User: What chemical problem does this site on the biofilm growth-associated repressor pose for an 87-residue minibinder?

Target sequence: MIETESAAEMLKAFSHPTRLSILQELLAGPKCVTDLEELLPVRQANLSQHLCVLRNANLVDFAQEGALRCYYLARPRLVGDMLKLLGREEPVIKRSPAQLKADKQRLEKARQRQAGSNSQTQHSPCKSSST

Starting binder: GIAGLSAAEVRAAIEEAARLIEYYYNQNDAEAFYEQLRRFFRYYRHYLEHYGGNDRELYRLYLRVRRYREEMLREIWRRILQRAGQQ

Structure prediction before any mutation:
């Protein structure tokens, strides 16, 4: 069972192309802010804002070396798995109204057969037939 | 600024930044190294956007600078981890 509000807040941190790119770069190893500025087509002020969002979501953190901030993934297994899932190719399933109607009819027939089968195996006496 | 420079002046700035990157790497001065690294990429990007990207000598220089960046980052992380292990 997931904590839906906290999961939703974390997912908002993923939902930006720049932040996804930052996470991909950090998956390859820690990087200082200047490294990210070179690797990504993003202005420095916007990069700082994106890093703040990721840090507040506990997806990245930094270590200080003098005046340098060097970022790393705070949850590398979660980020790695999420990026794998997002890169997964899966065809979009589309069904026509006729296919949906036919599927509904099949499910109704299956439910009617299952209900009839349960009726045969369940009798009201306190001693059910040999079970 | 950079907008007023000729292609030759931008190229000279790229080459100077690369020389200083090597210098500060050898001095183990991470802050000065990264200052020159930012300068290098700013001028290199400008050169590619305005004067074309078929300069093999500048591309080789870019690859050398990228290698220095990777090596400096490893050194920075070694120092960070060393301090954490001493606590």

Expert: The site mixes acidic side chains, nonpolar patches and exposed backbone, so a binder must cover greasy surface while satisfying the polar groups beside it. Target D35, E37 and E38 lie on a helix, A63, E65 and L68 on strands. All structures and binding effects here come from prediction, not laboratory tests.

User: In the binder, F to I at position 41, R to S at position 66 and E to D at position 71: good idea or bad?

Expert: Neither; predicted binding holds steady. On binder helix 2, I41 rests against target E38 as F41 does, so the ring seems dispensable. On helix 3, S66 only grazes that glutamate, and position 71 has no lasting contact either way. The start remains the running best.

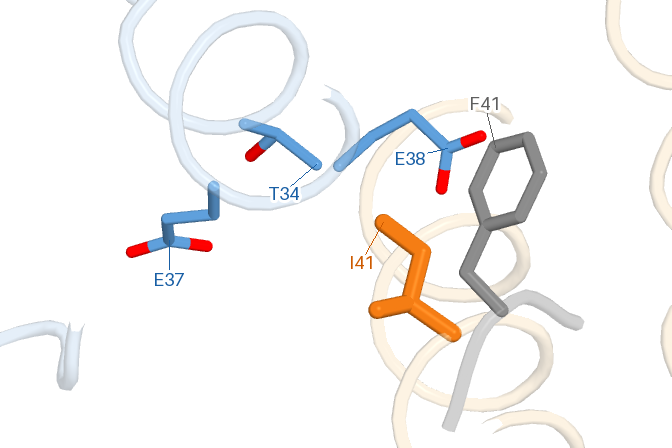
F to I at position 41 near target T34, E37 and E38, with the old side chain gray, the new orange and target residues blue. Only one of the repeated predictions is pictured each time, with dashes for its possible hydrogen bonds; the text counts only contacts that most of the models share.

User: Would E to L at position 15, F to I at position 41 and L to S at position 73 give me a better binder?

Expert: No, an equivalent one is predicted, so none is kept. Binder S73 trades leucine's packing on target K31 for a hydrogen bond to target D35, plausibly an even exchange. Binder I41 touches target E37 and E38, while position 15, on helix 1, stays off the interface.

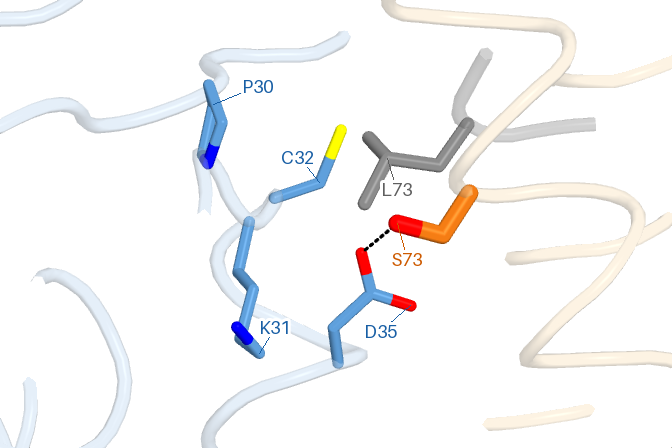
L to S at position 73 near target P30, K31, C32 and D35.

User: How do L to T at position 37, R to Q at position 79 and I to E at position 80 alter the interaction?

Expert: The predicted interaction is greatly diminished, with no reliable pose. In the running best, binder R79 pairs with target E65 and binder I80 covers target A63. Removing a positive charge and adding a negative one near that glutamate may be costly.

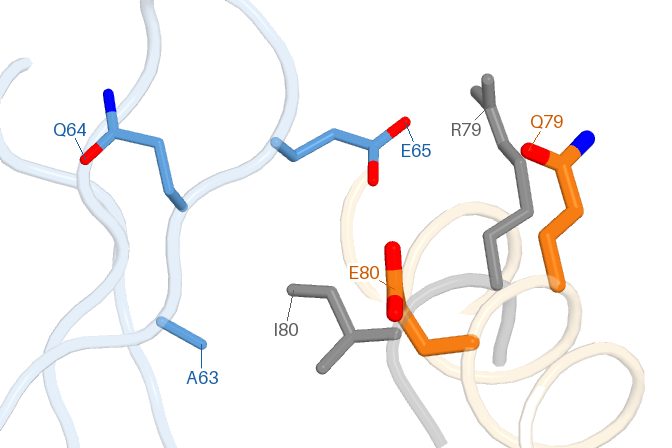
I to E at position 80 and R to Q at position 79, overlaid on the earlier pose near target A63, Q64 and E65.

User: Estimate the effect of R to G at position 38, F to D at position 41 and R to Q at position 79.

Expert: They likely impair binding severely; the model cannot place the binder confidently. Glycine cannot supply binder R38's hydrogen bond to target T34, aspartate would face acidic target E38, and glutamine cannot form the salt bridge to target E65. Any could contribute.

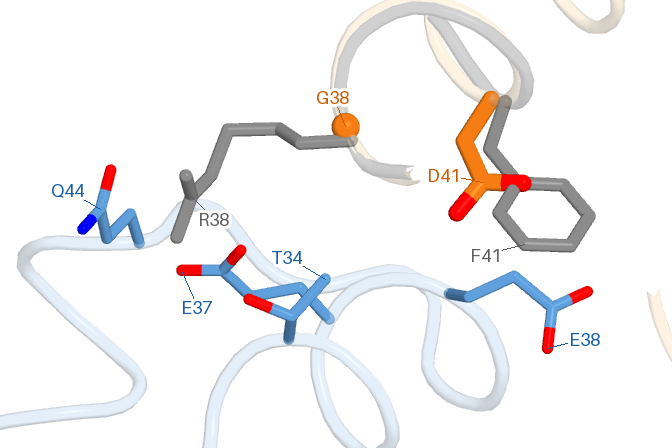
F to D at position 41 and R to G at position 38, overlaid on the earlier pose near target T34, E37, E38 and Q44.

User: Would I regret Y to L at position 59, I to V at position 76 and G to E at position 85?

Expert: No, predicted binding improves, and this becomes the running best. Binder V76 keeps isoleucine's contact with target E65 and adds target L68, while binder I80 reaches target C70. The smaller side chain may let helix 3 settle closer, though the other substitutions, both off the interface, could also matter.

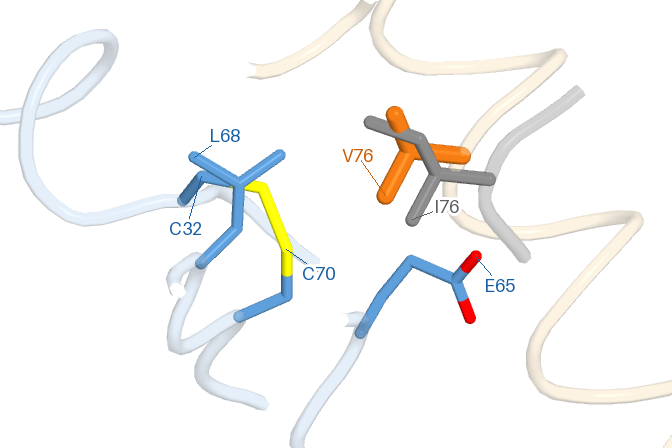
I to V at position 76 near target C32, E65, L68 and C70.

User: Is a variant with E to F at position 31, L to S at position 37 and R to N at position 45 predicted to bind more strongly?

Expert: No, it appears weaker. Binder F31 still touches target A67 but loses glutamate's hydrogen bond to its backbone. Binder S37 gives up packing on target T34, and binder N45 misses the backbone of target E38, probably being too short.

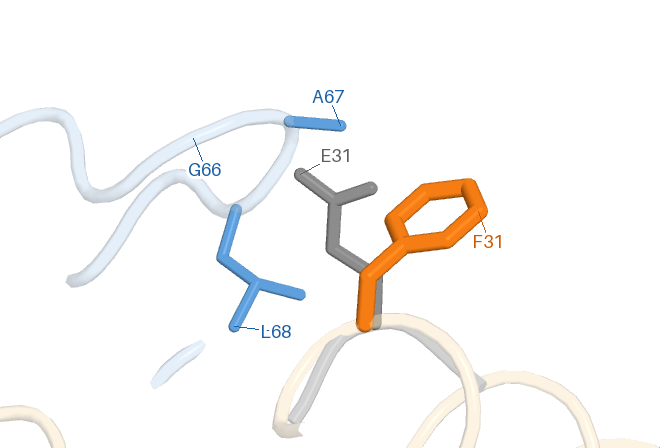
E to F at position 31 near target G66, A67 and L68.

User: R to M at position 38, R to H at position 69 and R to K at position 79: good idea or bad?

Expert: Bad; predicted binding drops sharply, leaving no trustworthy pose. In the running best, binder R38 pairs with target E37, and binder R69 with target D35 and E38. Methionine and the mostly neutral histidine probably cannot replace those salt bridges.

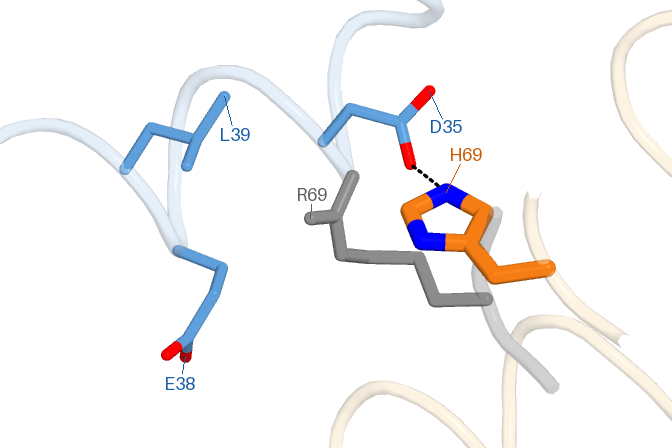
R to H at position 69 near target D35, E38 and L39.

User: Would L to N at position 37, R to S at position 38 and R to K at position 45 give me a better binder?

Expert: No, a worse one is expected. Binder N37 stops packing on target T34, binder S38 loses arginine's bonds to target T34 and E37, and binder K45 lets go of target E38's backbone. Helix 2 apparently loses reach.

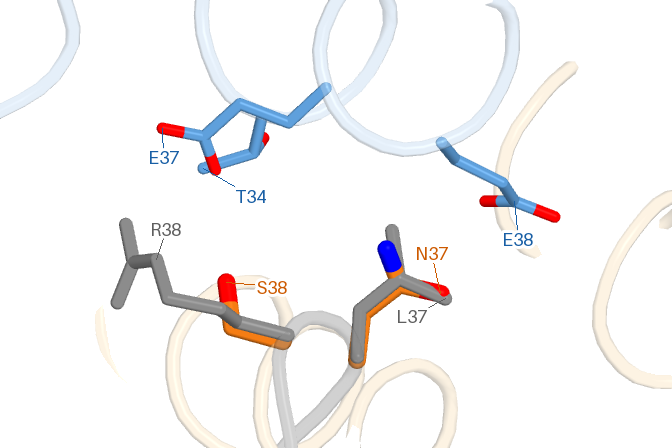
R to S at position 38 and L to N at position 37 near target T34, E37 and E38.

User: How do E to Y at position 31 and R to W at position 83 alter the interaction?

Expert: The modelled interaction is diminished. Like phenylalanine, binder Y31 touches target A67 without bonding to its backbone. Binder W83 loses arginine's links to target E65 and the backbone of target Q64. Aromatic bulk seems a poor trade for these polar bonds.

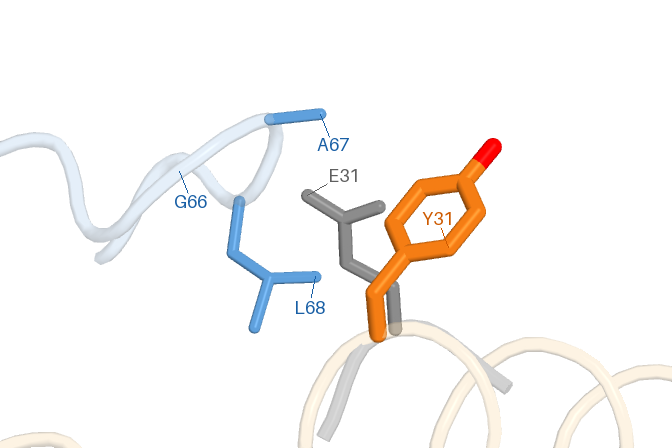
E to Y at position 31 near target G66, A67 and L68.

User: Estimate the effect of Y to R at position 23, F to I at position 41 and R to K at position 83.

Expert: They likely improve binding, giving a new running best. Binder K83 keeps the salt bridge to target E65, I41 still meets target E38, and R23 makes no steady contact. Binder Y62 and R69 gain packing on target E38, and R45 bonds to target L40's backbone. No single substitution can be credited.

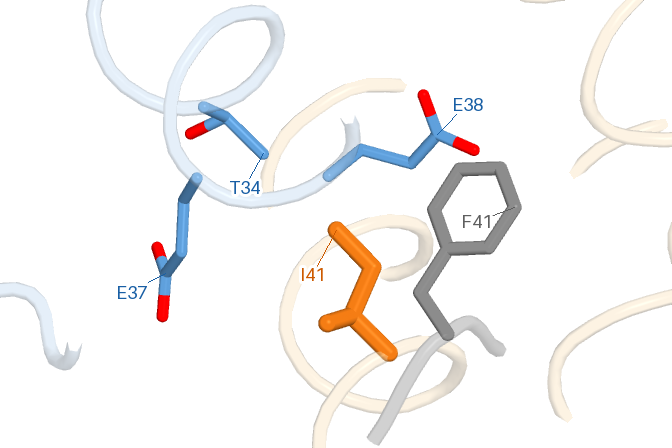
F to I at position 41 near target T34, E37 and E38.

User: Would I regret L to M at position 37, Y to R at position 68 and L to S at position 73?

Expert: Not really; predicted binding is about unchanged, and the running best stands. Binder M37 preserves packing on target T34, and position 68 stays out of contact. Binder S73 again hydrogen bonds to target D35, perhaps offsetting lost packing on target P30 and K31.

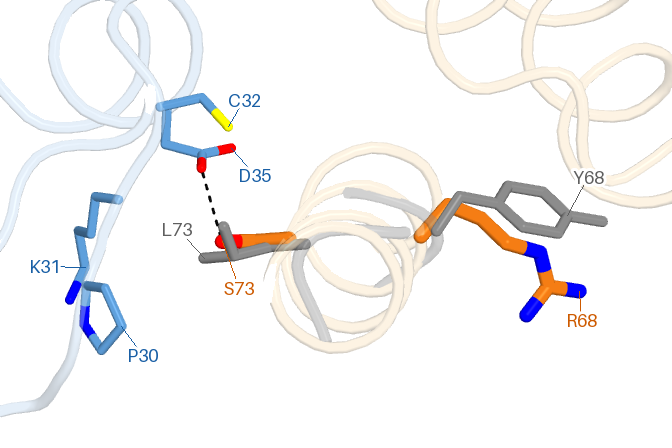
L to S at position 73 and Y to R at position 68 near target P30, K31, C32 and D35.

User: Is a variant with R to Y at position 69 and L to Y at position 73 predicted to bind more strongly?

Expert: No, it appears far weaker, with no dependable pose. Tyrosine lacks the charge that binder R69 offers target D35 and E38, and another ring may crowd the spot where binder L73 meets target P30 and K31.

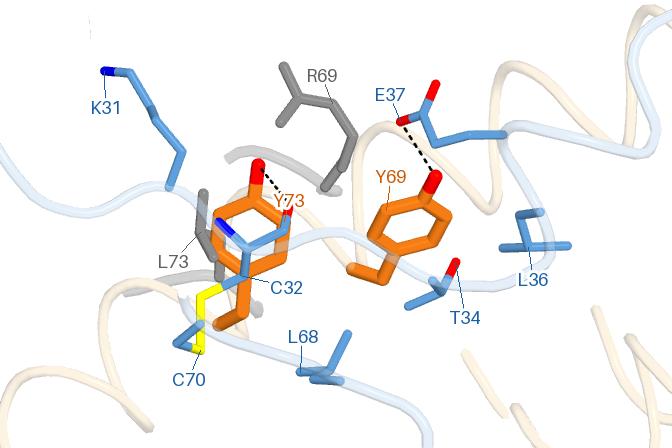
R to Y at position 69 and L to Y at position 73, with target K31, C32, T34, L36, E37, L68 and C70.

User: E to V at position 49, R to Y at position 79 and K to Q at position 83: good idea or bad?

Expert: Bad; predicted binding falls steeply and the pose becomes uncertain. Binder E49 has no steady contact to lose, but R79 lies against target E65 and K83 pairs with it. Removing both positive charges is a plausible cause.

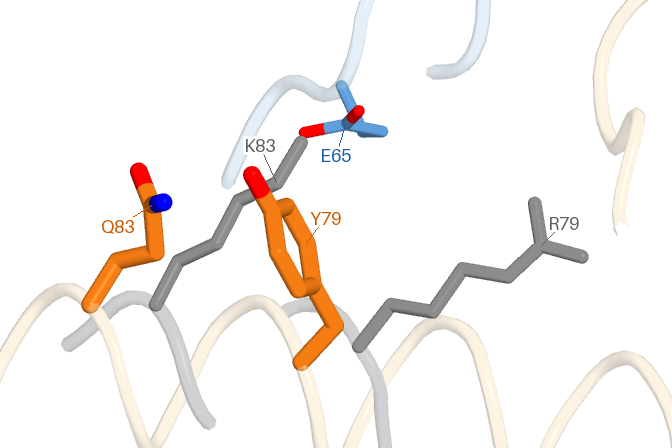
R to Y at position 79 and K to Q at position 83 near target E65.

User: Would R to E at position 45, R to Q at position 69 and I to L at position 80 give me a better binder?

Expert: No, a much worse one is predicted. Binder E45 loses arginine's bonds to the backbone of target E37, E38 and L40. Binder Q69 hydrogen bonds to target D35 and E38, but without salt bridges. Binder L80 retains isoleucine's packing, so the lost arginines seem likelier causes.

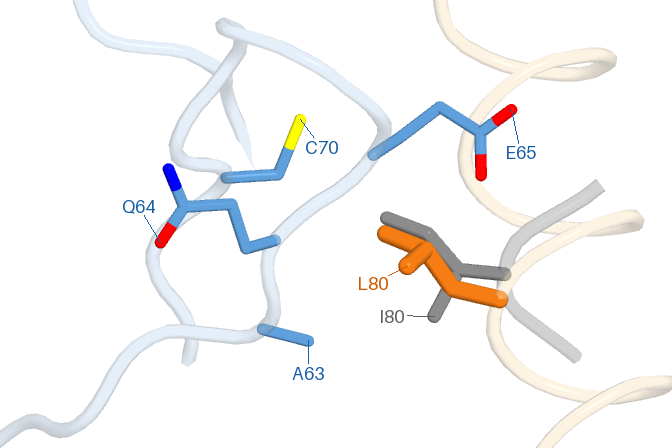
I to L at position 80 near target A63, Q64, E65 and C70.

User: How do E to R at position 35 and Y to K at position 62 alter the interaction?

Expert: The predicted interaction is enhanced, making this the running best. Binder K62 replaces tyrosine's hydrogen bond and packing on target E38 with a salt bridge, and binder E49 now pairs with target R43. Binder R35 makes no steady contact, though both substitutions add positive charge, which may suit this acidic site.

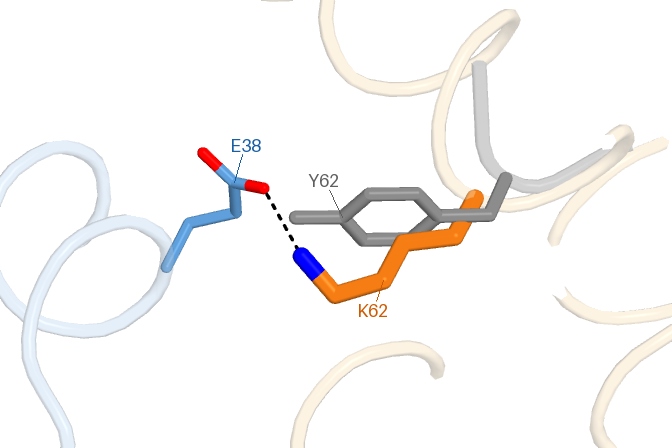
Y to K at position 62 near target E38.

User: Estimate the effect of E to A at position 49, R to N at position 66 and L to G at position 73.

Expert: They likely impair binding greatly. Binder A49 loses the salt bridge to target R43, and N66 loses the one arginine now makes to target E38. Binder G73 only brushes target D35, offering neither leucine's packing nor serine's hydroxyl, and may loosen the helix.

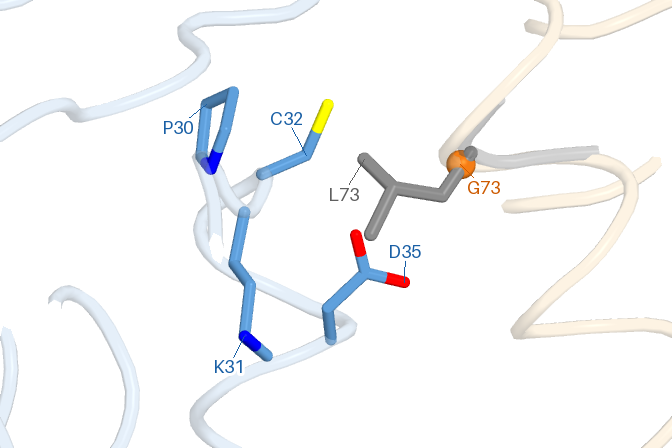
L to G at position 73 near target P30, K31, C32 and D35.

User: Would I regret R to K at position 45 and R to K at position 66?

Expert: Probably; predicted binding gets worse. Binder K45 keeps the backbone bonds to target E37, L40 and V42, but K66 loses its salt bridge and scarcely reaches target E38. Charge alone seems insufficient; arginine's longer, broader tip may matter.

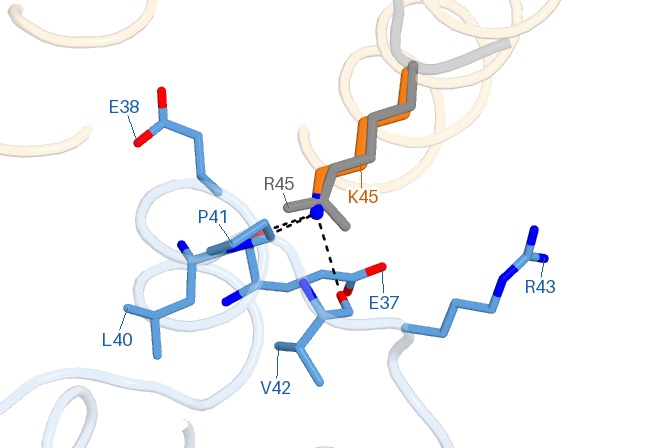
R to K at position 45 near target E37, E38, L40, P41, V42 and R43.

User: Is a variant with L to P at position 37, I to L at position 41 and R to Y at position 66 predicted to bind more strongly?

Expert: No, it appears much weaker, and no convincing pose emerges. Proline may distort binder helix 2 where it meets target T34, and tyrosine cannot form a salt bridge with target E38. The milder change at binder position 41 cannot be judged separately.

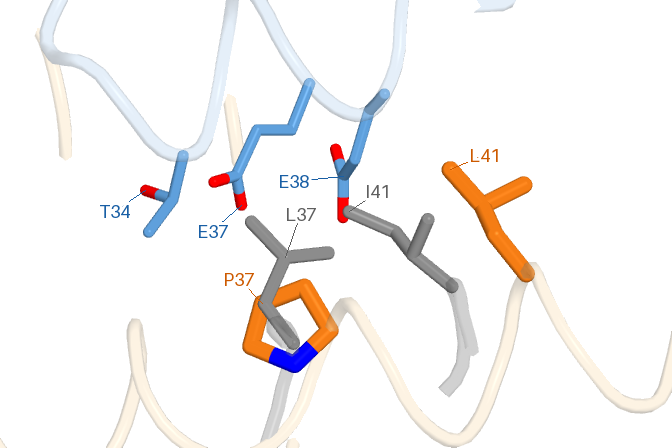
I to L at position 41 and L to P at position 37 near target T34, E37 and E38.

User: Which design comes out best, and what does this target want?

Expert: The design from round 15, which also carries the substitutions of rounds 5 and 10. It has a confidently modelled interface and is predicted to bind far better than the start.

Final binder: GIAGLSAAEVRAAIEEAARLIERYYNQNDAEAFYRQLRRFIRYYRHYLEHYGGNDRELLRLKLRVRRYREEMLREVWRRILQKAEQQ

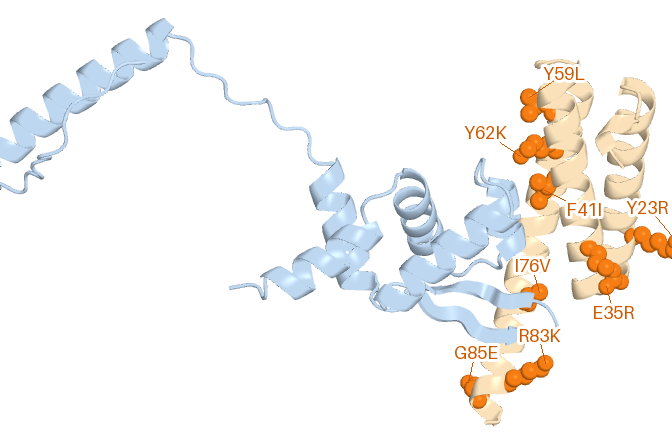
The whole final complex, with the target pale blue, the binder pale orange and side chains that differ from the start as orange spheres.

The predictions favor positive charge facing the target's acids: binder K62, R66 and R69 around target E38, R69 also at target D35, R42 at target E37, and R79 and K83 beside target E65. Binder E49 supplies the opposite charge for target R43, while binder E31 and R45 hydrogen bond to exposed target backbone.

They also favor moderate nonpolar side chains at binder positions 37, 41, 76 and 80. Binder Y34 covers target T34, D35 and L68, and W77 covers target P30, C70 and Y72, though neither is varied. Binder position 73 accepts leucine or serine.

Since substitutions always come in groups, the cautions are inferences. The predictions disfavor replacing binder R38, R45, R69 or R79, aromatics at binder position 31, polar residues at position 37, acids facing the target's glutamates, and glycine or proline within the contacting helices.